The target is a Tox-PAAR-like domain-containing protein from Alphaproteobacteria.

Target sequence: MSHSAARYTDKNNAIVCLSPDVCLTPRGSKDVAVPYMILSKLEASERTVKNVSFGGDEAFTMNSRTSTVTGNEAGTSGGVQSGVNTGWCRPQSNKTSFFVNGHQVIQDNCLHEMNCSGPDGSSNTLGKLMFVDTDGRGRDG

Starting nanobody, numbered sequentially along its chain: QVQLVESGGGLVQAGGSLRLSCAASGSLLDINSMGWYRQAPGKQRELVAAIFPGGIIAYADSVKGRFTLSRDNAKNTVYLQMNSLKPEDTAVYYCNVFQGVQYWGQGTQVTVSS

In silico complex, binder last:
Amino acid sequence: MSHSAARYTDKNNAIVCLSPDVCLTPRGSKDVAVPYMILSKLEASERTVKNVSFGGDEAFTMNSRTSTVTGNEAGTSGGVQSGVNTGWCRPQSNKTSFFVNGHQVIQDNCLHEMNCSGPDGSSNTLGKLMFVDTDGRGRDG
Amino acid sequence: QVQLVESGGGLVQAGGSLRLSCAASGSLLDINSMGWYRQAPGKQRELVAAIFPGGIIAYADSVKGRFTLSRDNAKNTVYLQMNSLKPEDTAVYYCNVFQGVQYWGQGTQVTVSS
């Protein structure tokens, strides 16, 4: 098993937008273009590689997808380019020479298409993989 | 329409700690995200930490494990606890609130001496 730049579907990895996701949002009788900050957690991945893992989490590779984003739920009239909200994410189609056990890995800083109309559908904004956490230790009250 | 008040910056020795705070006021309806960016001389502004909908906090790799972002929803305030500070953390830190558009604070200087 290799510990190269490959990313895995653990809870601490997400695709985080670099530019806001602009979605049409109902405001009265009109739709208004509203930008949203979005992310997509890798634990919601499809097409992962089961026989390449780290710590029990499957590899997220150039063929992998996430099925939803969080943050643009109010944009119910859809992304200005993709026509959807809460859509799919995928690695941007780049050629790379990095493979682990025959699977093309995602390098650091690889751009990702976000809020897409399907697993290979129209994209609405760009993001990249980042580490994330959930603040379960907020103030008690 | 949204005003941001930043505080907590300053000069500190390496290994020390600082706590930044950013209070948002004004027309606060549906805040999408709040957090901190930083910019060192000669470098581009970079995300340090931000809280997204659903209570998910993203951290830059360079600060993971050392910085902790928290939010007080009653005060619309975010705090950045910065521990184990290093000289490379020296930068102007900007509060950022996203509510339909981005709002930025004026920035607070953090200087970490070796």
């Amino acid at each position: 098993m290799s510990h190269s730049a490959a990313r895995y579907t653990d809870k601490n990895n997400a695709i985080v937008c670099l530019s806001p996701d602009v979605c049409l949002t109902p405001r009265g009788s009109k739709d208004v273009a509203v930008p949203y900050m979005i992310l997509s957690k890798l634990e919601a991945s499809e097409r992962t590689v089961k026989n390449v893992s780290f710590g029990g989490d499957e590899a997220f590779t150039m063929n992998s997808r996430t099925s939803t984003v969080t943050g643009n739920e109010a944009g119910t009239s859809g992304g200005v380019q993709s026509g959807v909200n809460t859509g799919w994410c995928r690695p941007q189609s780049n050629k790379t020479s990095f493979f682990v056990n025959g699977h093309q890995v995602i390098q650091d800083n690889c751009l990702h298409e976000m809020n897409c109309s399907g697993p290979d559908g129209s994209s609405n904004t760009l993001g990249k993989l980042m580490f994330v956490d959930t603040d379960g230790r907020g103030r008690d009250g | 329409q949204v005003q941001l008040v930043e505080s907590g910056g300053g000069l500190v020795q390496a290994g020390g700690s600082l706590r930044l705070s950013c209070a948002a006021s004004g027309s606060l309806l549906d805040i999408n995200s709040m957090g901190w960016y930083r910019q060192a001389p000669g470098k581009q502004r970079e995300l340090v930490a931000a809280i997204f909908p659903g209570g998910i906090i993203a951290y830059a790799d360079s600060v993971k494990g050392r910085f902790t972002l928290s939010r007080d929803n009653a005060k619309n305030t975010v705090y950045l606890q910065m521990n184990s500070l290093k000289p490379e953390d020296t930068a102007v830190y900007y509060c950022n609130v996203f509510q339909g558009v981005q709002y930025w604070g004026q920035g607070t200087q953090v200087t970490v001496s070796s």

All structures and binding effects here are computed estimates, which experiments would have to confirm.

Problem: Would you expect replacing P with S at position 53, in the nanobody's CDR2, to destabilise the complex?

Solution: No, the complex is predicted to be more stable, and this mutant becomes the incumbent, the best design so far. P53 rests against target G71, whereas serine makes no lasting contact, so the contacts do not explain the gain. Removing proline's rigid ring may let the loop settle more comfortably.

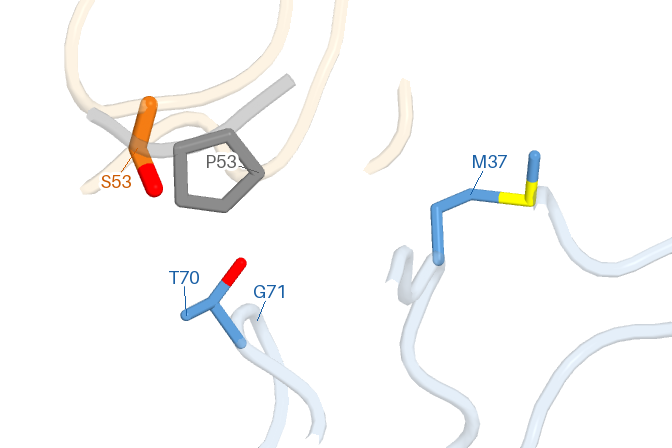
P to S at position 53 near target M37, T70 and G71, with the old side chain gray, the new one orange and target residues blue. Dashes in these pictures mark polar contacts in a single prediction; the text goes by what most predictions agree on, which may be fewer bonds.

Problem: Does the nanobody attach better with S to Q at position 33, I to L at 57, F to W at 98 and V to Y at 101?

Solution: No, it is predicted to attach far less well, and cannot be placed reliably on the target. In the incumbent, S33 in CDR1 touches target M37, while F98 in CDR3 lies against target P20, P35, Y36 and M37. Larger side chains could crowd this patch, but the effect cannot be separated from the replacements at 57 and 101.

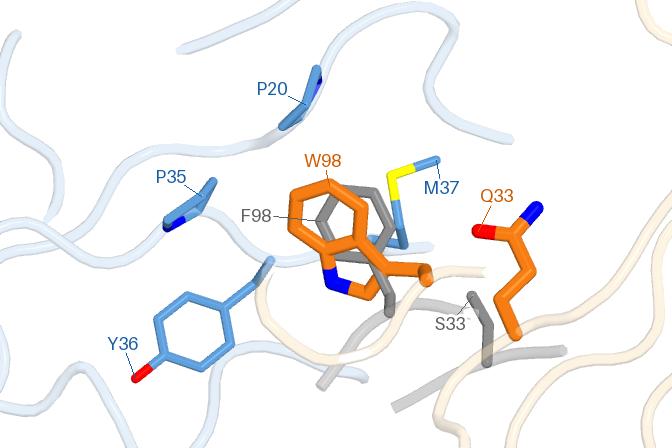
F to W at position 98 and S to Q at 33, with target P20, P35, Y36 and M37.

Problem: What is the call on I to H at position 57 with G to Q at 100: keep, cut or indifferent?

Solution: Cut; predicted binding worsens. H57 preserves the backbone hydrogen bond to target D133, and Q100 only grazes target P35, where glycine also brushed V34. Elsewhere, nanobody I56 loses target K41 and F98 loses target Y36. The interface seems to loosen beyond the replaced sites, though either replacement could be responsible.

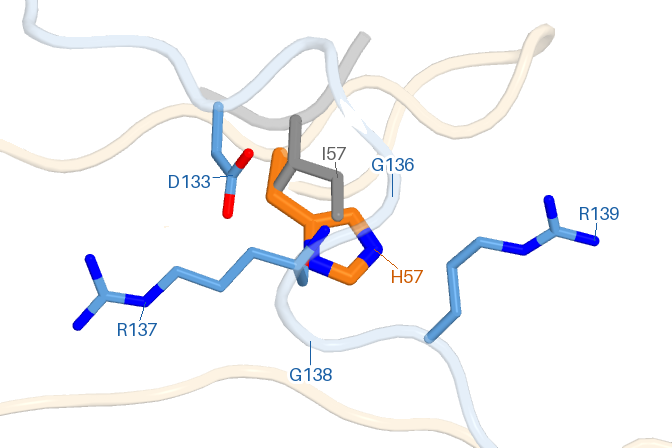
I to H at position 57, with target D133 and G136 through R139.

Problem: Does I to V at position 56, in CDR2, compromise binding relative to the incumbent?

Solution: No, the prediction roughly matches the incumbent, which keeps its place. Valine, one carbon shorter, still sits against target L39 and V132 but no longer reaches K41. This suggests that the hydrophobic contact with L39 and V132 matters more than the extra reach.

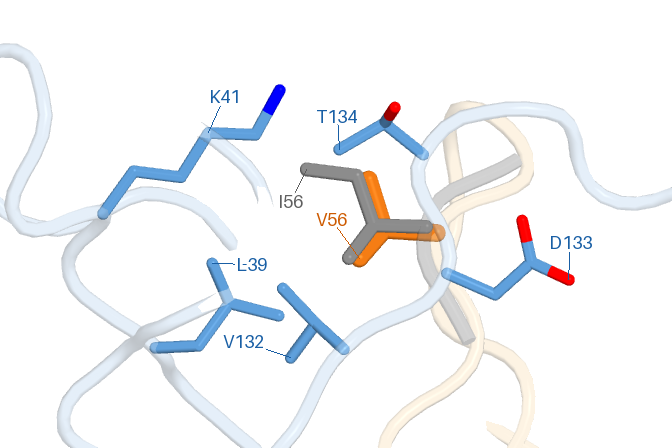
I to V at position 56, with target L39, K41 and V132 through T134.

Problem: How do F to V at position 52 and A to N at 58 affect affinity?

Solution: Predicted affinity falls sharply, and no dependable pose emerges. F52 in CDR2 covers a hydrophobic patch of target V16, M37, I38 and L39, which valine is probably too small to span. A58 lightly touches target V16, F131 and V132, nonpolar company for a larger, polar asparagine. Either replacement might account for the loss.

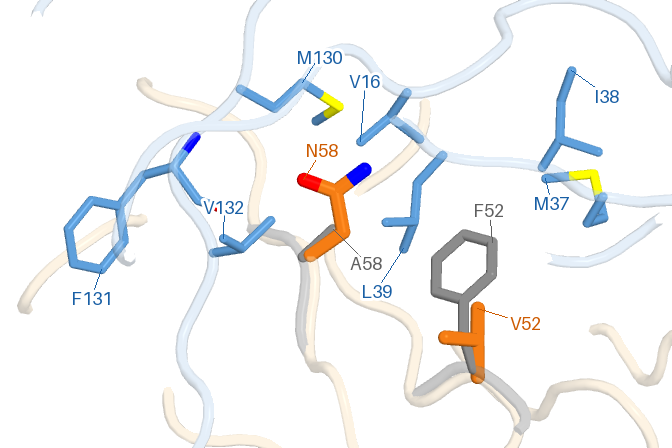
F to V at position 52 and A to N at 58, overlaid on the incumbent's pose beside target V16, M37 through L39 and M130 through V132.

Problem: Would you expect I to N at position 57, on its own, to destabilise the complex?

Solution: Yes, the complex is likely destabilised. The backbone hydrogen bond to target D133 survives, as it did with histidine, so the listed contacts do not explain the drop. One possibility is that isoleucine, hydrophobic and branched close to the backbone, holds this stretch of CDR2 in a good shape for pairing with the target strand.

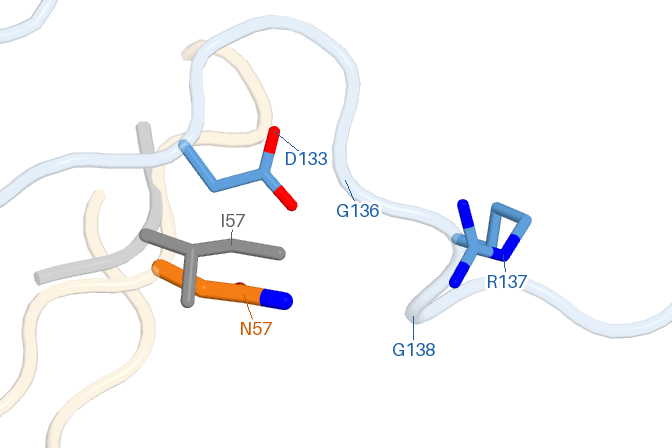
I to N at position 57, with target D133, G136, R137 and G138.

Problem: Does the nanobody attach better after N to S at position 32, in CDR1?

Solution: No, it is expected to attach less well. N32 hydrogen bonds to the backbone of target M37 and G71. Serine still touches M37 but loses those bonds, and nanobody F98 slips off target Y36. Being polar is apparently not enough here: asparagine's longer amide seems to supply the reach and geometry that the target backbone needs.

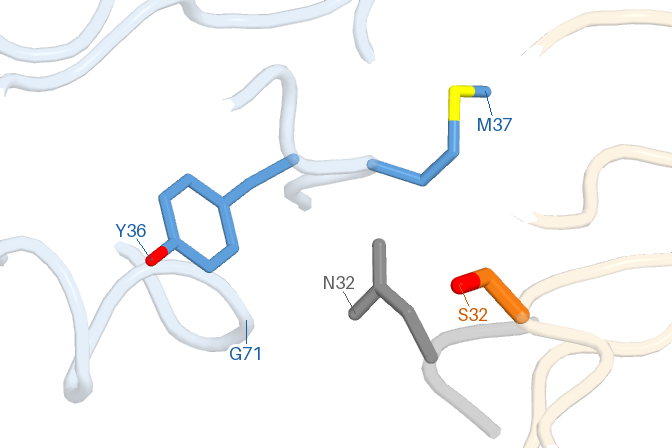
N to S at position 32, with target Y36, M37 and G71.

Problem: Keep, cut or indifferent on A to L at position 58?

Solution: Cut; predicted binding is much worse, with no trustworthy placement of the nanobody. Alanine's slight contact with target V16, F131 and V132 could look like a gap waiting for a hydrophobic group. More likely there is little room, which would also fit the earlier mutant carrying asparagine here.

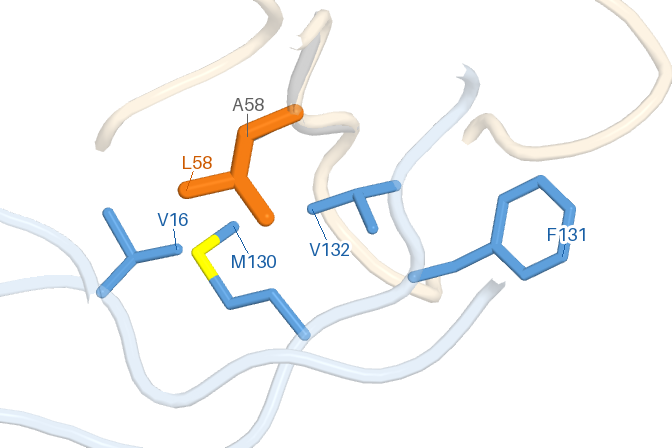
A to L at position 58, overlaid on the incumbent's pose beside target V16, M130, F131 and V132.

Problem: Is binding compromised by S to H at position 33, G to A at 55, Y to I at 59 and G to F at 100?

Solution: Yes, severely in the prediction, and the pose becomes uncertain. The small residues S33, G55 and G100 lie near target M37, D133 and V34, respectively, and all gain bulk. Y59, whose backbone bonds to target F131, changes too. Crowding is plausible, but no single replacement can be blamed.

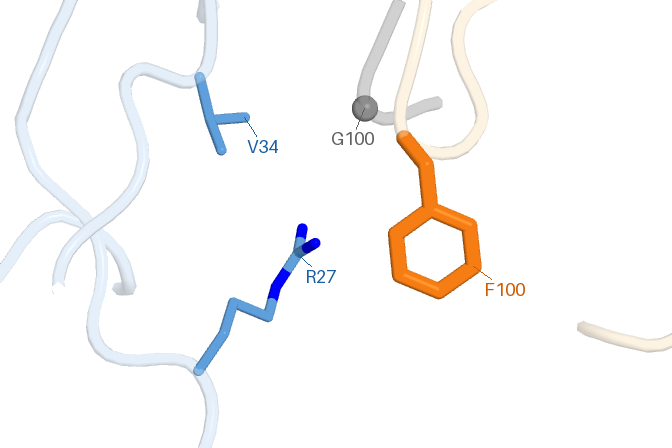
G to F at position 100, overlaid on the incumbent's pose beside target R27 and V34.

Problem: What happens to affinity with F to T at position 52, I to V at 56, F to W at 98 and G to S at 100?

Solution: Computed affinity drops steeply, leaving no credible pose. V56 was tolerated alone, so suspicion falls on the others. Threonine removes the ring covering target M37 through L39, tryptophan enlarges the ring against target P35, and serine adds a side chain near target V34.

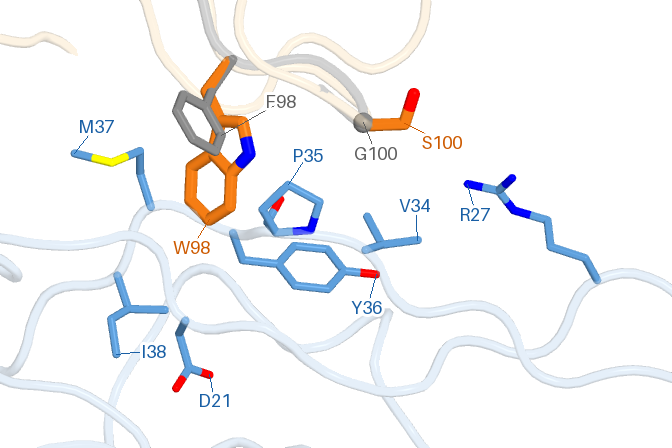
F to W at position 98 and G to S at 100, overlaid on the incumbent's pose beside target D21, R27 and V34 through I38.

Problem: Would you expect I to L at position 57 with F to W at 98 to destabilise the complex?

Solution: Yes, it is likely destabilised greatly, again without a reliable pose. This pair appeared in an earlier mutant and does the damage without the replacements at 33 and 101. Tryptophan may not fit phenylalanine's place against target P20 and P35 through M37, or leucine may disturb the pairing with target D133. Neither is tested alone.

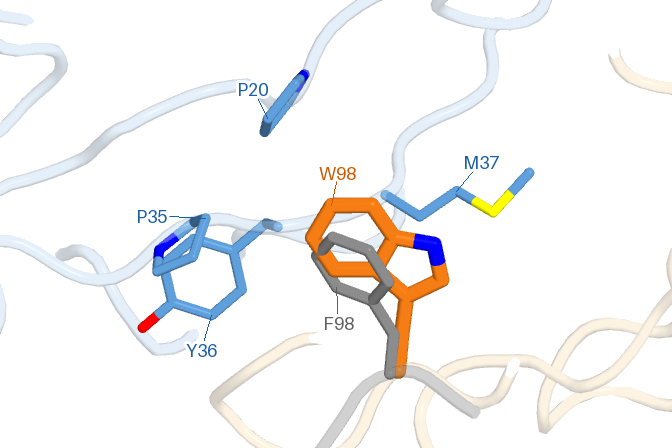
F to W at position 98, with target P20, P35, Y36 and M37.

Problem: Does the nanobody attach better with N to W at position 32, I to L at 51, F to H at 52 and I to F at 57?

Solution: No, modelled attachment is far poorer, and the nanobody's position is unresolved. I51 has no regular target contact, but the other three do. The mutant gives up the amide that bonds to target M37 and G71, puts a more polar ring on the hydrophobic patch, and adds bulk near target D133. Their separate costs are unknown.

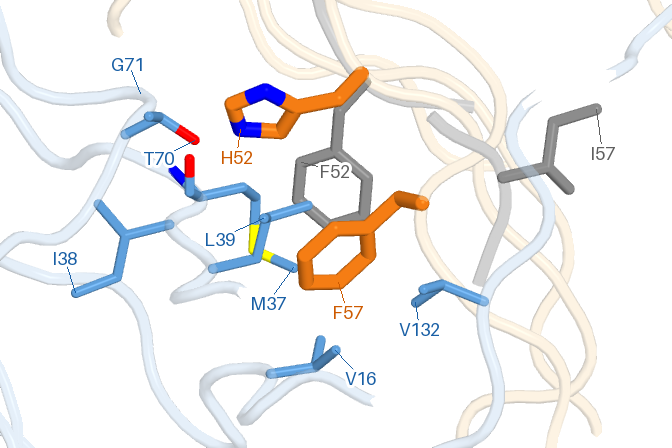
I to F at position 57 and F to H at 52, overlaid on the incumbent's pose beside target V16, M37 through L39, T70, G71 and V132.

Problem: What is the call on G to N at position 54 with V to G at 101?

Solution: Keep; predicted binding improves greatly, and this becomes the incumbent. Neither position had a stable contact before. Now N54 in CDR2 brushes target T70, and G101 in CDR3 brushes target V34 and P35. Framework L47 gains target M37, while F52 loses target V16 and nanobody D61 loses a salt bridge to target R7. These modest shifts hardly explain so large a gain. The loops may sit better, but the credit belongs to the pair.

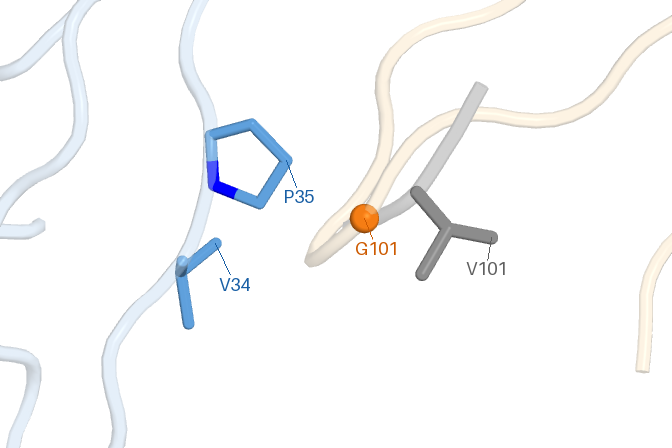
V to G at position 101, with target V34 and P35.

Problem: Do N to G at position 54, I to Y at 56, I to T at 57 and G to D at 101 compromise binding?

Solution: Yes, they are predicted to weaken it. Y56 extends its contacts to target T134, T57 keeps the backbone bond to target D133, and nanobody D61 picks up target F131. However, G54 loses target T70, D101 grazes only P35, L47 leaves target M37, and F98 leaves target Y36. New contacts at CDR2 apparently do not make up for changing both positions behind the last gain, although T57 could also contribute.

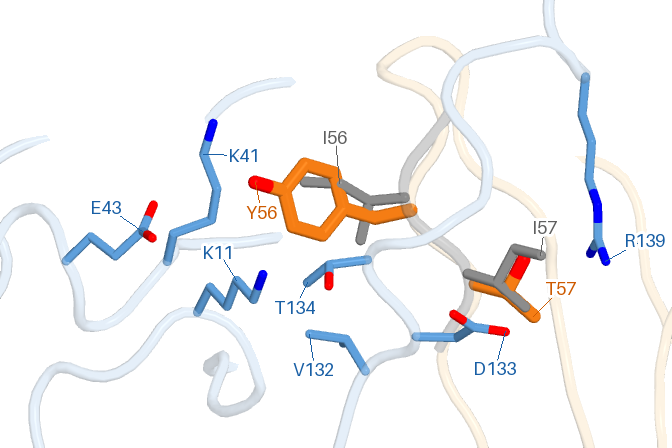
I to Y at position 56 and I to T at 57, with target K11, K41, E43, V132 through T134 and R139.

Problem: How does affinity respond to S to A at position 33, M to R at 34, F to W at 52 and Y to R at 59?

Solution: Predicted affinity increases, and all four replacements pass into the new incumbent. W52 keeps phenylalanine's contacts with target M37, I38 and L39, recovers V16 and hydrogen bonds to the M37 backbone, something its ring NH allows and phenylalanine cannot offer. R59 trades a backbone bond with target F131 for a salt bridge to target D133. A33 still touches M37, and nanobody position 34 remains without a settled contact.

Elsewhere, nanobody A50 meets target M37, I51 and I57 meet target D135, and K64 leaves target F131. W52 and R59 are the most appealing explanations, but neither is isolated.

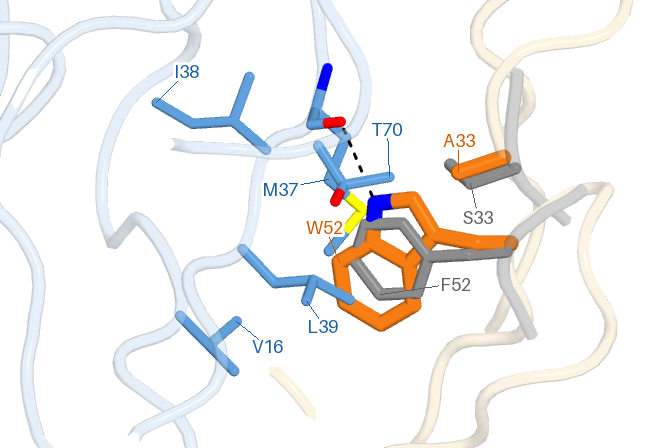
F to W at position 52 and S to A at 33, with target V16, M37, I38, L39 and T70.

Problem: Would you expect G to Q at position 55 with G to A at 100 to destabilise the complex?

Solution: Yes, the prediction is far worse, with no convincing pose, so the incumbent stands. G55 makes a backbone hydrogen bond with target D135, and G100 lies close to target R27 and V34. Glycine permits tight approaches and backbone angles that other residues resist, and either site may depend on that.

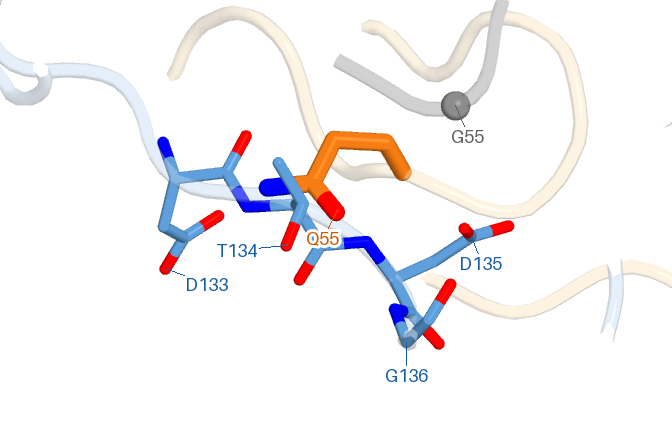
G to Q at position 55, overlaid on the incumbent's pose beside target D133 through G136.

The best design overall carries A33, R34, W52, S53, N54, R59 and G101. It is predicted to bind far better than the starting nanobody, with a confidently modelled interface.

Final sequence: QVQLVESGGGLVQAGGSLRLSCAASGSLLDINARGWYRQAPGKQRELVAAIWSNGIIARADSVKGRFTLSRDNAKNTVYLQMNSLKPEDTAVYYCNVFQGGQYWGQGTQVTVSS

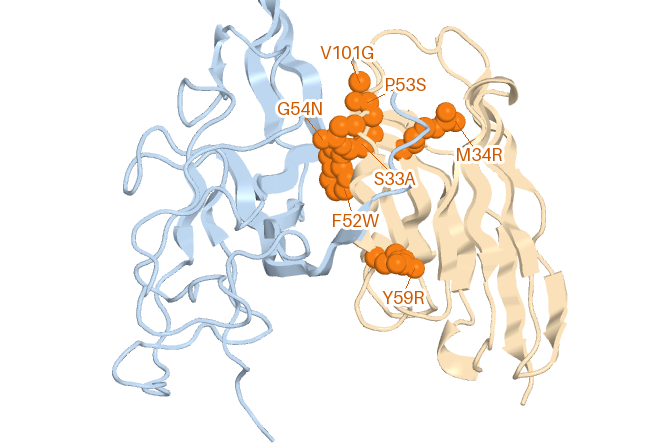
The whole final complex, with the target pale blue, the nanobody pale orange and side chains that differ from the start as orange spheres.

The predictions favor a binder that surrounds target M37 and covers its hydrophobic neighbours. That means a large aromatic at nanobody position 52, tryptophan in the best design, and phenylalanine at 98 against target P20 and P35 through M37. Small A33 and A50, with L47, complete the packing, while N32 supplies an amide for the backbone of target M37 and G71.

Along the target's M130 to D135 stretch, the predictions favor backbone pairing through nanobody G55 and I57, isoleucine or valine at 56, and a small alanine at 58. Positive charge appears to suit the acidic residues there, with nanobody R59 bridging to target D133 and framework R71 to target D135. In the loops, they favor S53 and the combination of N54 and G101.

The clearest things to avoid are serine at 32, asparagine at 57 and leucine at 58, each predicted to hurt on its own. Smaller residues at 52, tryptophan at 98 and side chains at 55 or 100 also look risky, though they appear only alongside other replacements.